The binder covers a mostly helical surface of a RelE/ParE family plasmid stabilization protein from Leptospira. Nonpolar side chains lie there among several glutamates and a pair of arginines, with the target's N-terminus nearby.

Target sequence: MKQSELHAEVEEDIIHAIEFYNSCRSGLGEIFFTQYLRTRSFIERFPDGTPRYRYNQDVRKIPIGDFPYSIYYLNLDDKVLILAIIHDSRRPGFWFSRFQTM

Starting minibinder, 92 residues: SRERRERQLREFRELARDAARYFPDDPRVRAASEGVGVEGLDEGIERLREALRPIARRDPRARSLLAFAEALALNGSVGDAIRIFRRLAARM

This is the structural model for those sequences.
């Protein structure tokens, strides 16, 4: 079981998602957050158990429950680094600079 | 580790105290932290989550506390959750 760390921009990714879902329905943002926590816990237990990302084979991608958001992360030797939490409809590439600022 | 469990217990007790302060008339909230030590911690966390879940449908304070209790249950700490929800509150 590995510890995970968040890239500096990921907390803002989470905050924006929570705000969006709370604007859709009261309490939905908290449901999203709980599913994010479950998914993060799964990644820590099985960091190699998820598909590699099509656009960068070092990156892995896993959906957050039934939400149209995914966690993008690196499985490093000593930790998991969560790079982005992004809506599945966003164009690839806009967060790729986060890989370079590790 | 024993140190991690003791930290979890302190965090749990703070959550339960806050819940009782916000919802003093709810008997399940009042009961959730009673007699909880390191060995009963997982059961106490579950009881607090169950007490908060119906309230959270209607009350944003309970929704935040429930998110913290979920973080404690799943990740063993509330630190990231507290930071995120403090930032959310500051934006309102």
């Amino acid at each position: 079981m590995k510890q995970s760390e968040l890239h500096a921009e990921v907390e803002e990714d989470i905050i924006h998602a929570i705000e969006f879902y709370n604007s859709c329905r009261s309490g939905l943002g908290e449901i999203f957050f709980t599913q994010y926590l479950r998914t993060r816990s799964f990644i820590e237990r099985f960091p190699d158990g998820t598909p590699r990302y099509r656009y960068n084979q070092d990156v892995r991608k896993i959906p957050i429950g039934d939400f149209p958001y995914s966690i993008y992360y690196l499985n490093l030797d000593d930790k998991v680094l969560i790079l982005a939490i992004i809506h599945d409809s966003r164009r690839p590439g806009f967060w790729f600079s986060r890989f370079q600022t590790m | 580790s024993r140190e991690r469990r003791e930290r979890q217990l302190r965090e749990f007790r703070e959550l339960a105290r806050d819940a009782a302060r916000y919802f003093p008339d709810d008997p399940r909230v009042r009961a959730a932290s009673e007699g909880v030590g390191v060995e009963g911690l997982d059961e106490g966390i579950e009881r607090l989550r169950e007490a908060l879940r119906p309230i959270a449908r209607r009350d944003p304070r309970a929704r935040s506390l429930l998110a913290f209790a979920e973080a404690l249950a799943l990740n063993g700490s509330v630190g990231d959750a507290i930071r995120i929800f403090r930032r959310l509150a500051a934006r309102m």

At the start, binder helix 4 lies against target Glu30, Phe33, Thr34 and Leu37. Helix 5 follows the target's stretch from Glu11 to Glu19 and also reaches its Phe33 and Arg40. All structures and effects here are computed, and none is confirmed by experiment. Each round compares a binder mutation with the reference, the best design so far.

## Round 1: position 76

We look at p.Gly76Val, which is predicted to enhance binding. Gly76, in the loop between helices 4 and 5, has no lasting contact, whereas valine rests against target Met1 and Ser41. The binder also shifts: its Pro60 meets target Gly27 and Glu30, and its Phe68 meets target Phe33. Binder Leu74 leaves target Leu37, and binder Phe85 leaves target Glu30 and Phe33. The gain may come from the added side chain, the new seating or both. This variant becomes the reference.

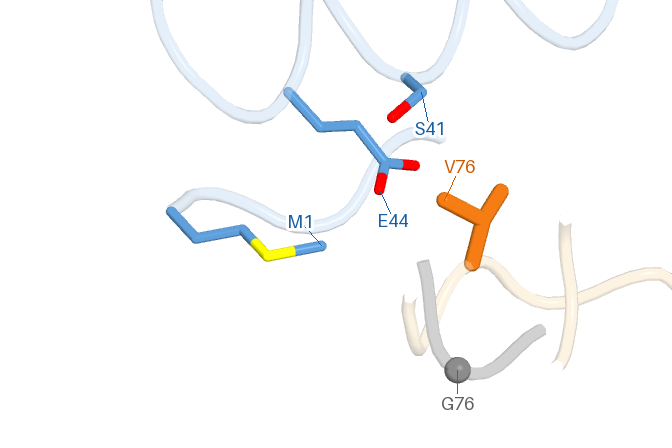
p.Gly76Val, with the old binder laid onto the new pose: old residue gray, new orange, and target Met1, Ser41 and Glu44 blue. Only one of the repeated predictions is pictured each time, with dashes for its possible hydrogen bonds; some don't hold up in repeat predictions, and the text doesn't count them.

## Round 2: position 87

As a result of p.Arg87Tyr, predicted affinity falls. Arg87, on helix 5, forms salt bridges with target Glu11 and Glu12 and lies against target Ile15. With tyrosine, the binder cannot be placed reliably, probably because a neutral ring cannot replace those charge pairs.

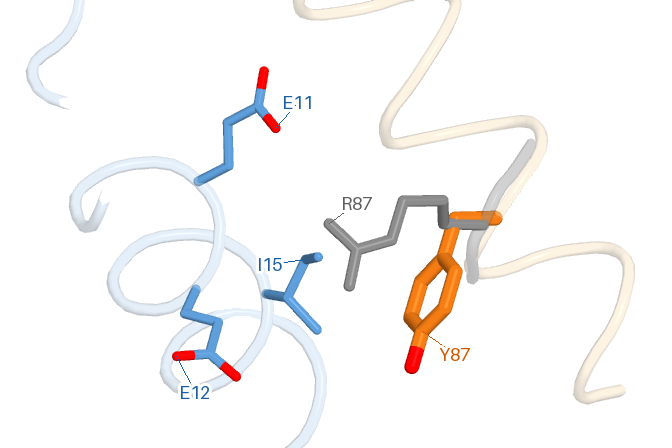
p.Arg87Tyr beside target Glu11, Glu12 and Ile15.

## Round 3: position 91

We try p.Arg91Gly; modelled binding holds steady. Arg91, at the end of helix 5, pairs with target Glu12 and Glu19, and glycine keeps neither bridge. Binder Arg7 gains a hydrogen bond to target Gln3. That may compensate, or the bridges may be worth little. The reference keeps arginine.

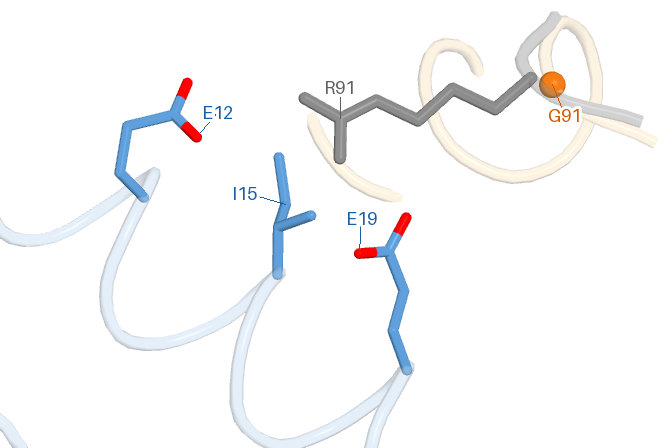
p.Arg91Gly with target Glu12, Ile15 and Glu19.

## Round 4: position 83

For p.Arg83Asn, the prediction is reduced binding. Arg83, on helix 5, makes a salt bridge with target Glu11. Asparagine, shorter and uncharged, finds no stable partner, which likely explains the drop. Binder Pro60 also loses target Gly27 and Glu30.

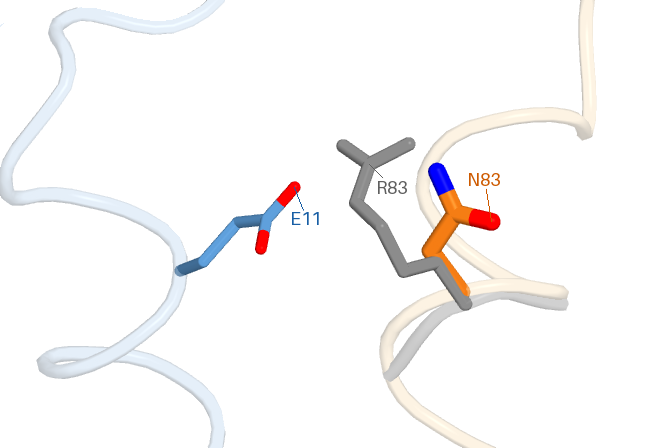
p.Arg83Asn near target Glu11.

## Round 5: position 83

With p.Arg83His, computed affinity declines. Histidine hydrogen-bonds to target Glu11, but it is mostly neutral and seems a poor substitute for arginine's salt bridge. Elsewhere, binder Asn75 gains target Met1, while binder Pro60 loses target Gly27.

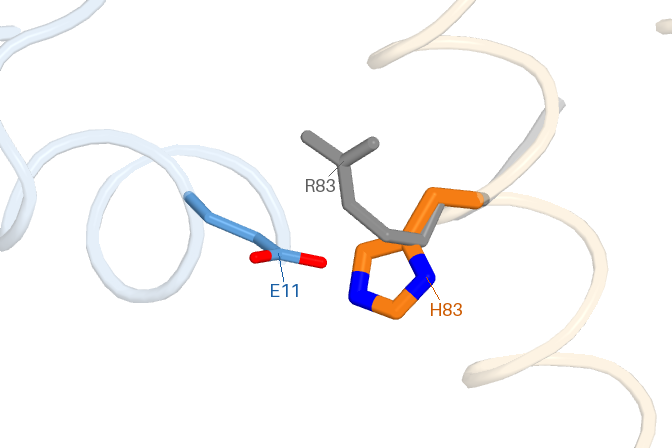
p.Arg83His near target Glu11.

## Round 6: position 81

We try p.Ala81Phe; modelled binding drops sharply. Ala81, on helix 5, tucks its methyl group against target Phe33 and Leu37. Phenylalanine yields no dependable binding arrangement, suggesting that there is no room for a ring, however well its nonpolar character matches.

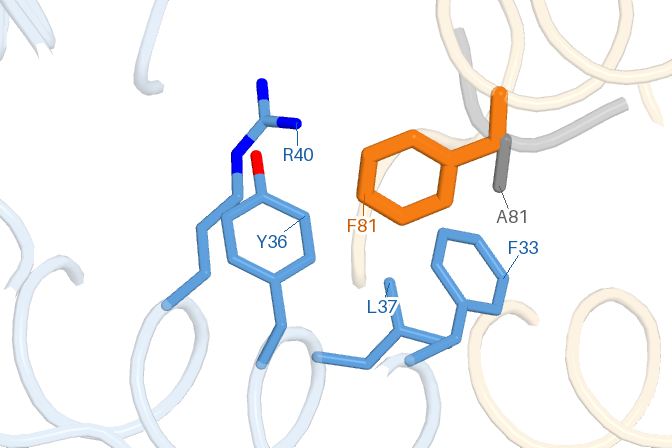
p.Ala81Phe with target Phe33, Tyr36, Leu37 and Arg40.

## Round 7: position 75

We look at p.Asn75Leu, which leaves predicted binding about the same. Asn75, in the loop, only grazes target Met1. Leucine settles against it, and binder Arg7 gains a hydrogen bond to target Gln3. A chain terminus is often mobile, so covering it may bring little. Asparagine stays.

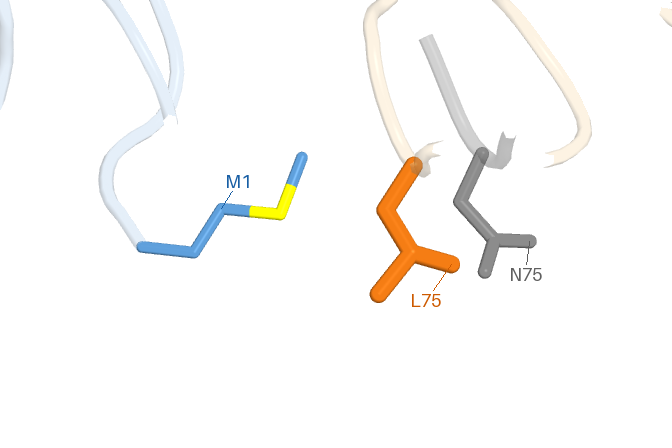
p.Asn75Leu beside target Met1.

## Round 8: position 84

As a result of p.Ile84Phe, much predicted affinity is lost. Ile84, on helix 5, fits against target Glu11, Ile14 and Phe33. With phenylalanine, the binder's placement becomes uncertain, probably because the larger, flat side chain fits this space badly.

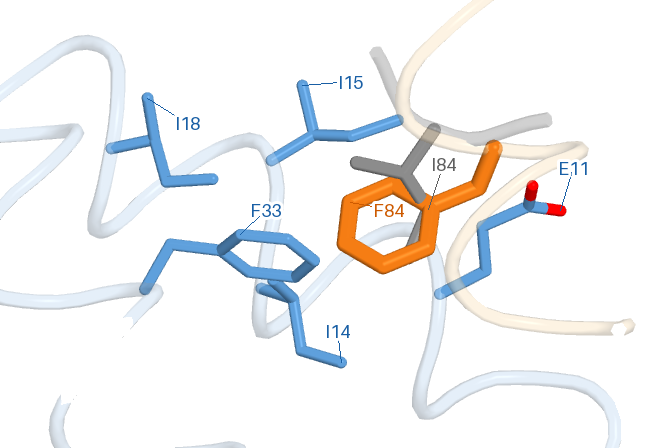
p.Ile84Phe among target Glu11, Ile14, Ile15, Ile18 and Phe33.

## Round 9: position 84

We try p.Ile84Val; modelled binding falls steeply. Valine is just one carbon smaller than isoleucine, yet no convincing complex emerges. Since both a larger and a smaller residue fare badly, the space by target Ile14 and Phe33 appears to demand a close match in shape.

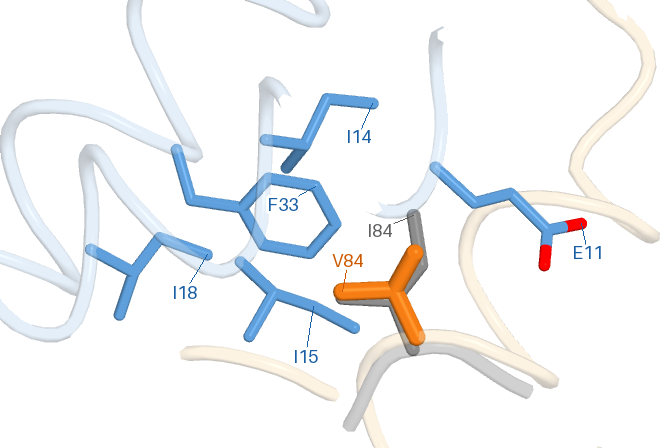
p.Ile84Val among target Glu11, Ile14, Ile15, Ile18 and Phe33.

## Round 10: position 68

For p.Phe68Asp, the prediction is greatly reduced binding. Phe68, on helix 4, covers target Phe33 and Leu37, and the aspartate variant has no reliable docking position. Burying a carboxylate against these residues would strip away its water without offering a polar partner, a likely cause of the loss.

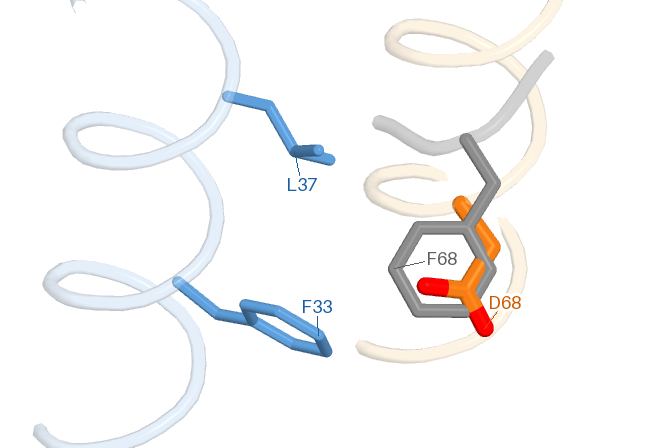
p.Phe68Asp laid onto the reference pose, with target Phe33 and Leu37.

## Round 11: position 81

With p.Ala81Ile, computed affinity decreases. Isoleucine keeps neither of alanine's contacts with target Phe33 and Leu37. Helix 4 readjusts: binder Ser64 hydrogen-bonds to target Glu30, binder Ala71 replaces binder Phe68 against target Leu37, and binder Pro60 leaves target Gly27 and Glu30. The extra bulk seems to disturb how the helices sit.

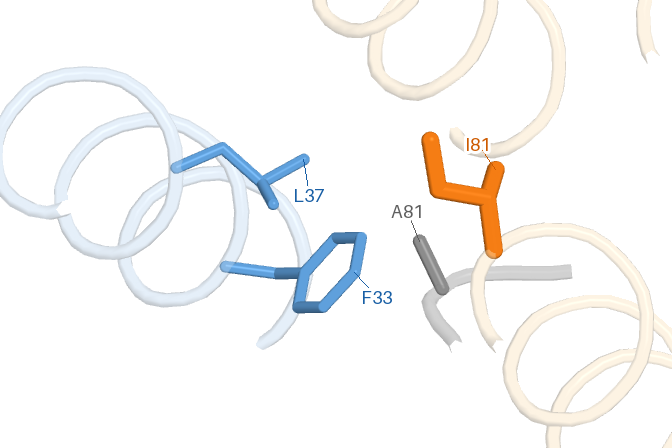
p.Ala81Ile beside target Phe33 and Leu37.

## Round 12: position 81

We try p.Ala81Met; modelled binding is far weaker. Where alanine fits against target Phe33 and Leu37, methionine leaves the whole placement in doubt. Even a flexible side chain appears too large here.

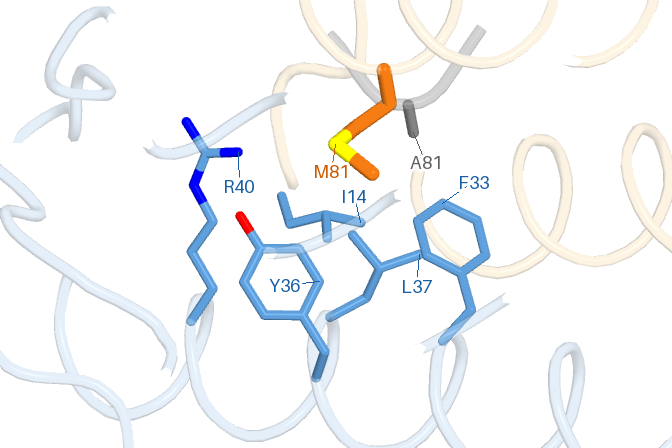
p.Ala81Met with target Ile14, Phe33, Tyr36, Leu37 and Arg40.

## Round 13: position 64

We look at p.Ser64Leu, which is predicted to strengthen binding. Ser64, on helix 4, hardly reaches target Glu30. Leucine lies along that residue and extends to target Phe33, although binder Pro60 loses target Gly27. Covering more of the aromatic ring plausibly supplies the gain. Leu64 joins Val76 in the reference.

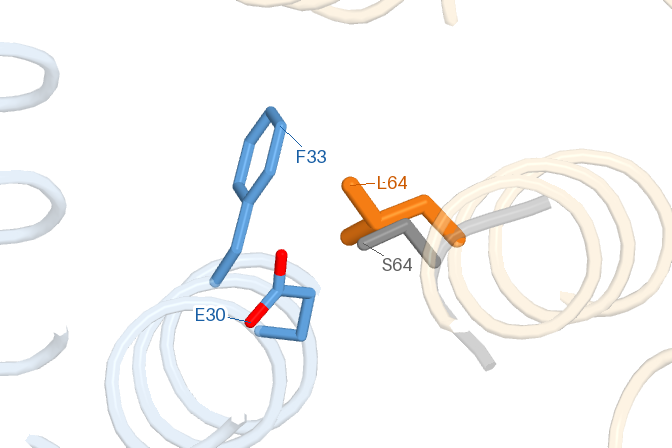
p.Ser64Leu beside target Glu30 and Phe33.

## Round 14: position 83

As a result of p.Arg83His in the new reference, predicted affinity falls. The salt bridge to target Glu11 gives way to a marginal contact. Binder Arg63 gains a salt bridge to target Glu30 as binder Pro60 leaves it, and binder Ala71 meets target Leu37, but these changes apparently do not make up the loss.

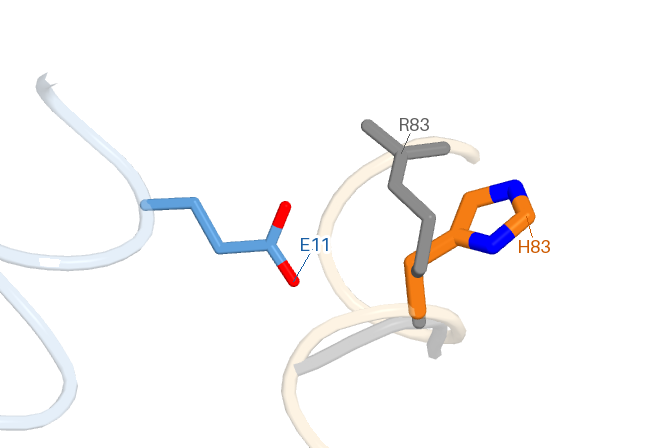
p.Arg83His in the Leu64 background, with target Glu11.

## Round 15: position 74

We try p.Leu74Val; modelled binding is essentially unchanged. Leu74, at the end of helix 4, merely brushes target Met1, and valine is similarly remote from target Met1 and Ser41. Little seems to be at stake here, and leucine stays.

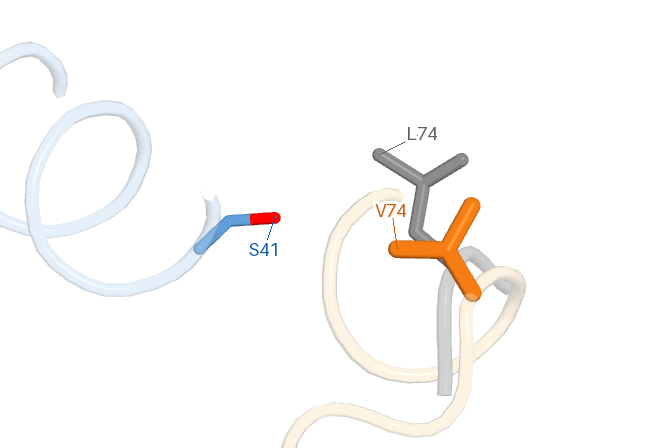
p.Leu74Val near target Ser41.

## Round 16: position 75

For p.Asn75Tyr, the prediction is no real change in binding. Asparagine skims target Met1 and Glu44, while tyrosine makes fuller contact with that methionine. As with leucine, the added contact brings no evident benefit, and the mutation is not kept.

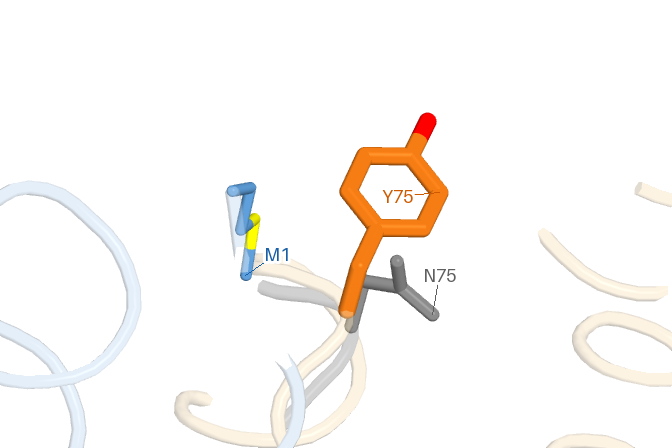
p.Asn75Tyr beside target Met1.

## Round 17: position 68

With p.Phe68Ile, computed affinity rises greatly. Phenylalanine touches target Phe33 and Leu37, whereas isoleucine keeps only the former. Binder Arg63 now lies against target Glu30 and forms a salt bridge with it, and binder Glu70 pairs with target Arg38, while binder Ala81 loses target Phe33. The smaller nonpolar residue may let helix 4 settle so that these charges meet. The mutation is kept.

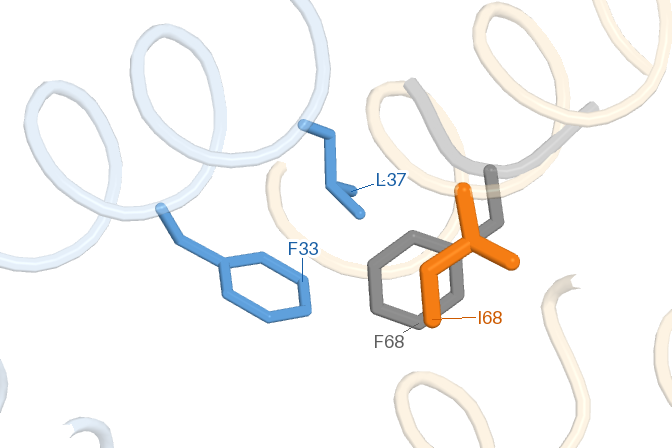
p.Phe68Ile beside target Phe33 and Leu37.

## The resulting design

The best design carries p.Ser64Leu + p.Phe68Ile + p.Gly76Val. It has a confidently modelled interface and is predicted to bind far better than the start.

Final sequence: SRERRERQLREFRELARDAARYFPDDPRVRAASEGVGVEGLDEGIERLREALRPIARRDPRARLLLAIAEALALNVSVGDAIRIFRRLAARM

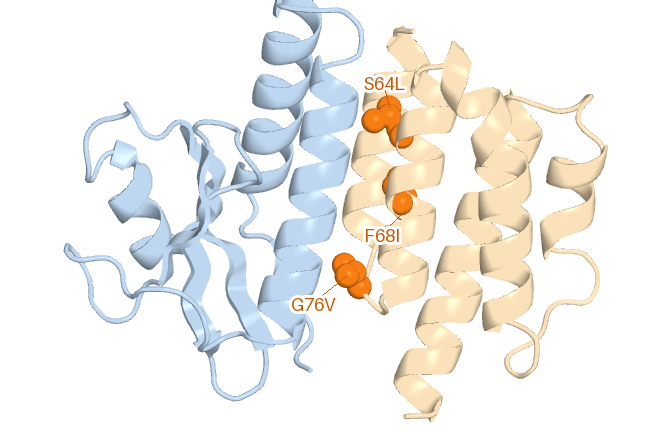
The final complex, with the target pale blue, the binder pale orange and the side chains of binder Leu64, Ile68 and Val76 as orange spheres.

The predictions favor closely fitted nonpolar side chains around target Phe33: leucine at binder position 64, isoleucine at 68 and 84, and a small alanine at 81. They also favor valine over glycine at loop position 76, near target Ser41. Beside this core, binder Arg83 and Arg87 supply positive charge to the target's Glu11 and Glu12 patch. Salt bridges from binder Arg63 and Glu70 accompany the best result, though neither is tested alone, and the substitutions tried at 74, 75 and 91 matter little.

The changes to avoid, by these predictions, are extra bulk at 81, a larger or smaller residue at 84, a negative charge at 68, and loss of the arginine at 83 or 87.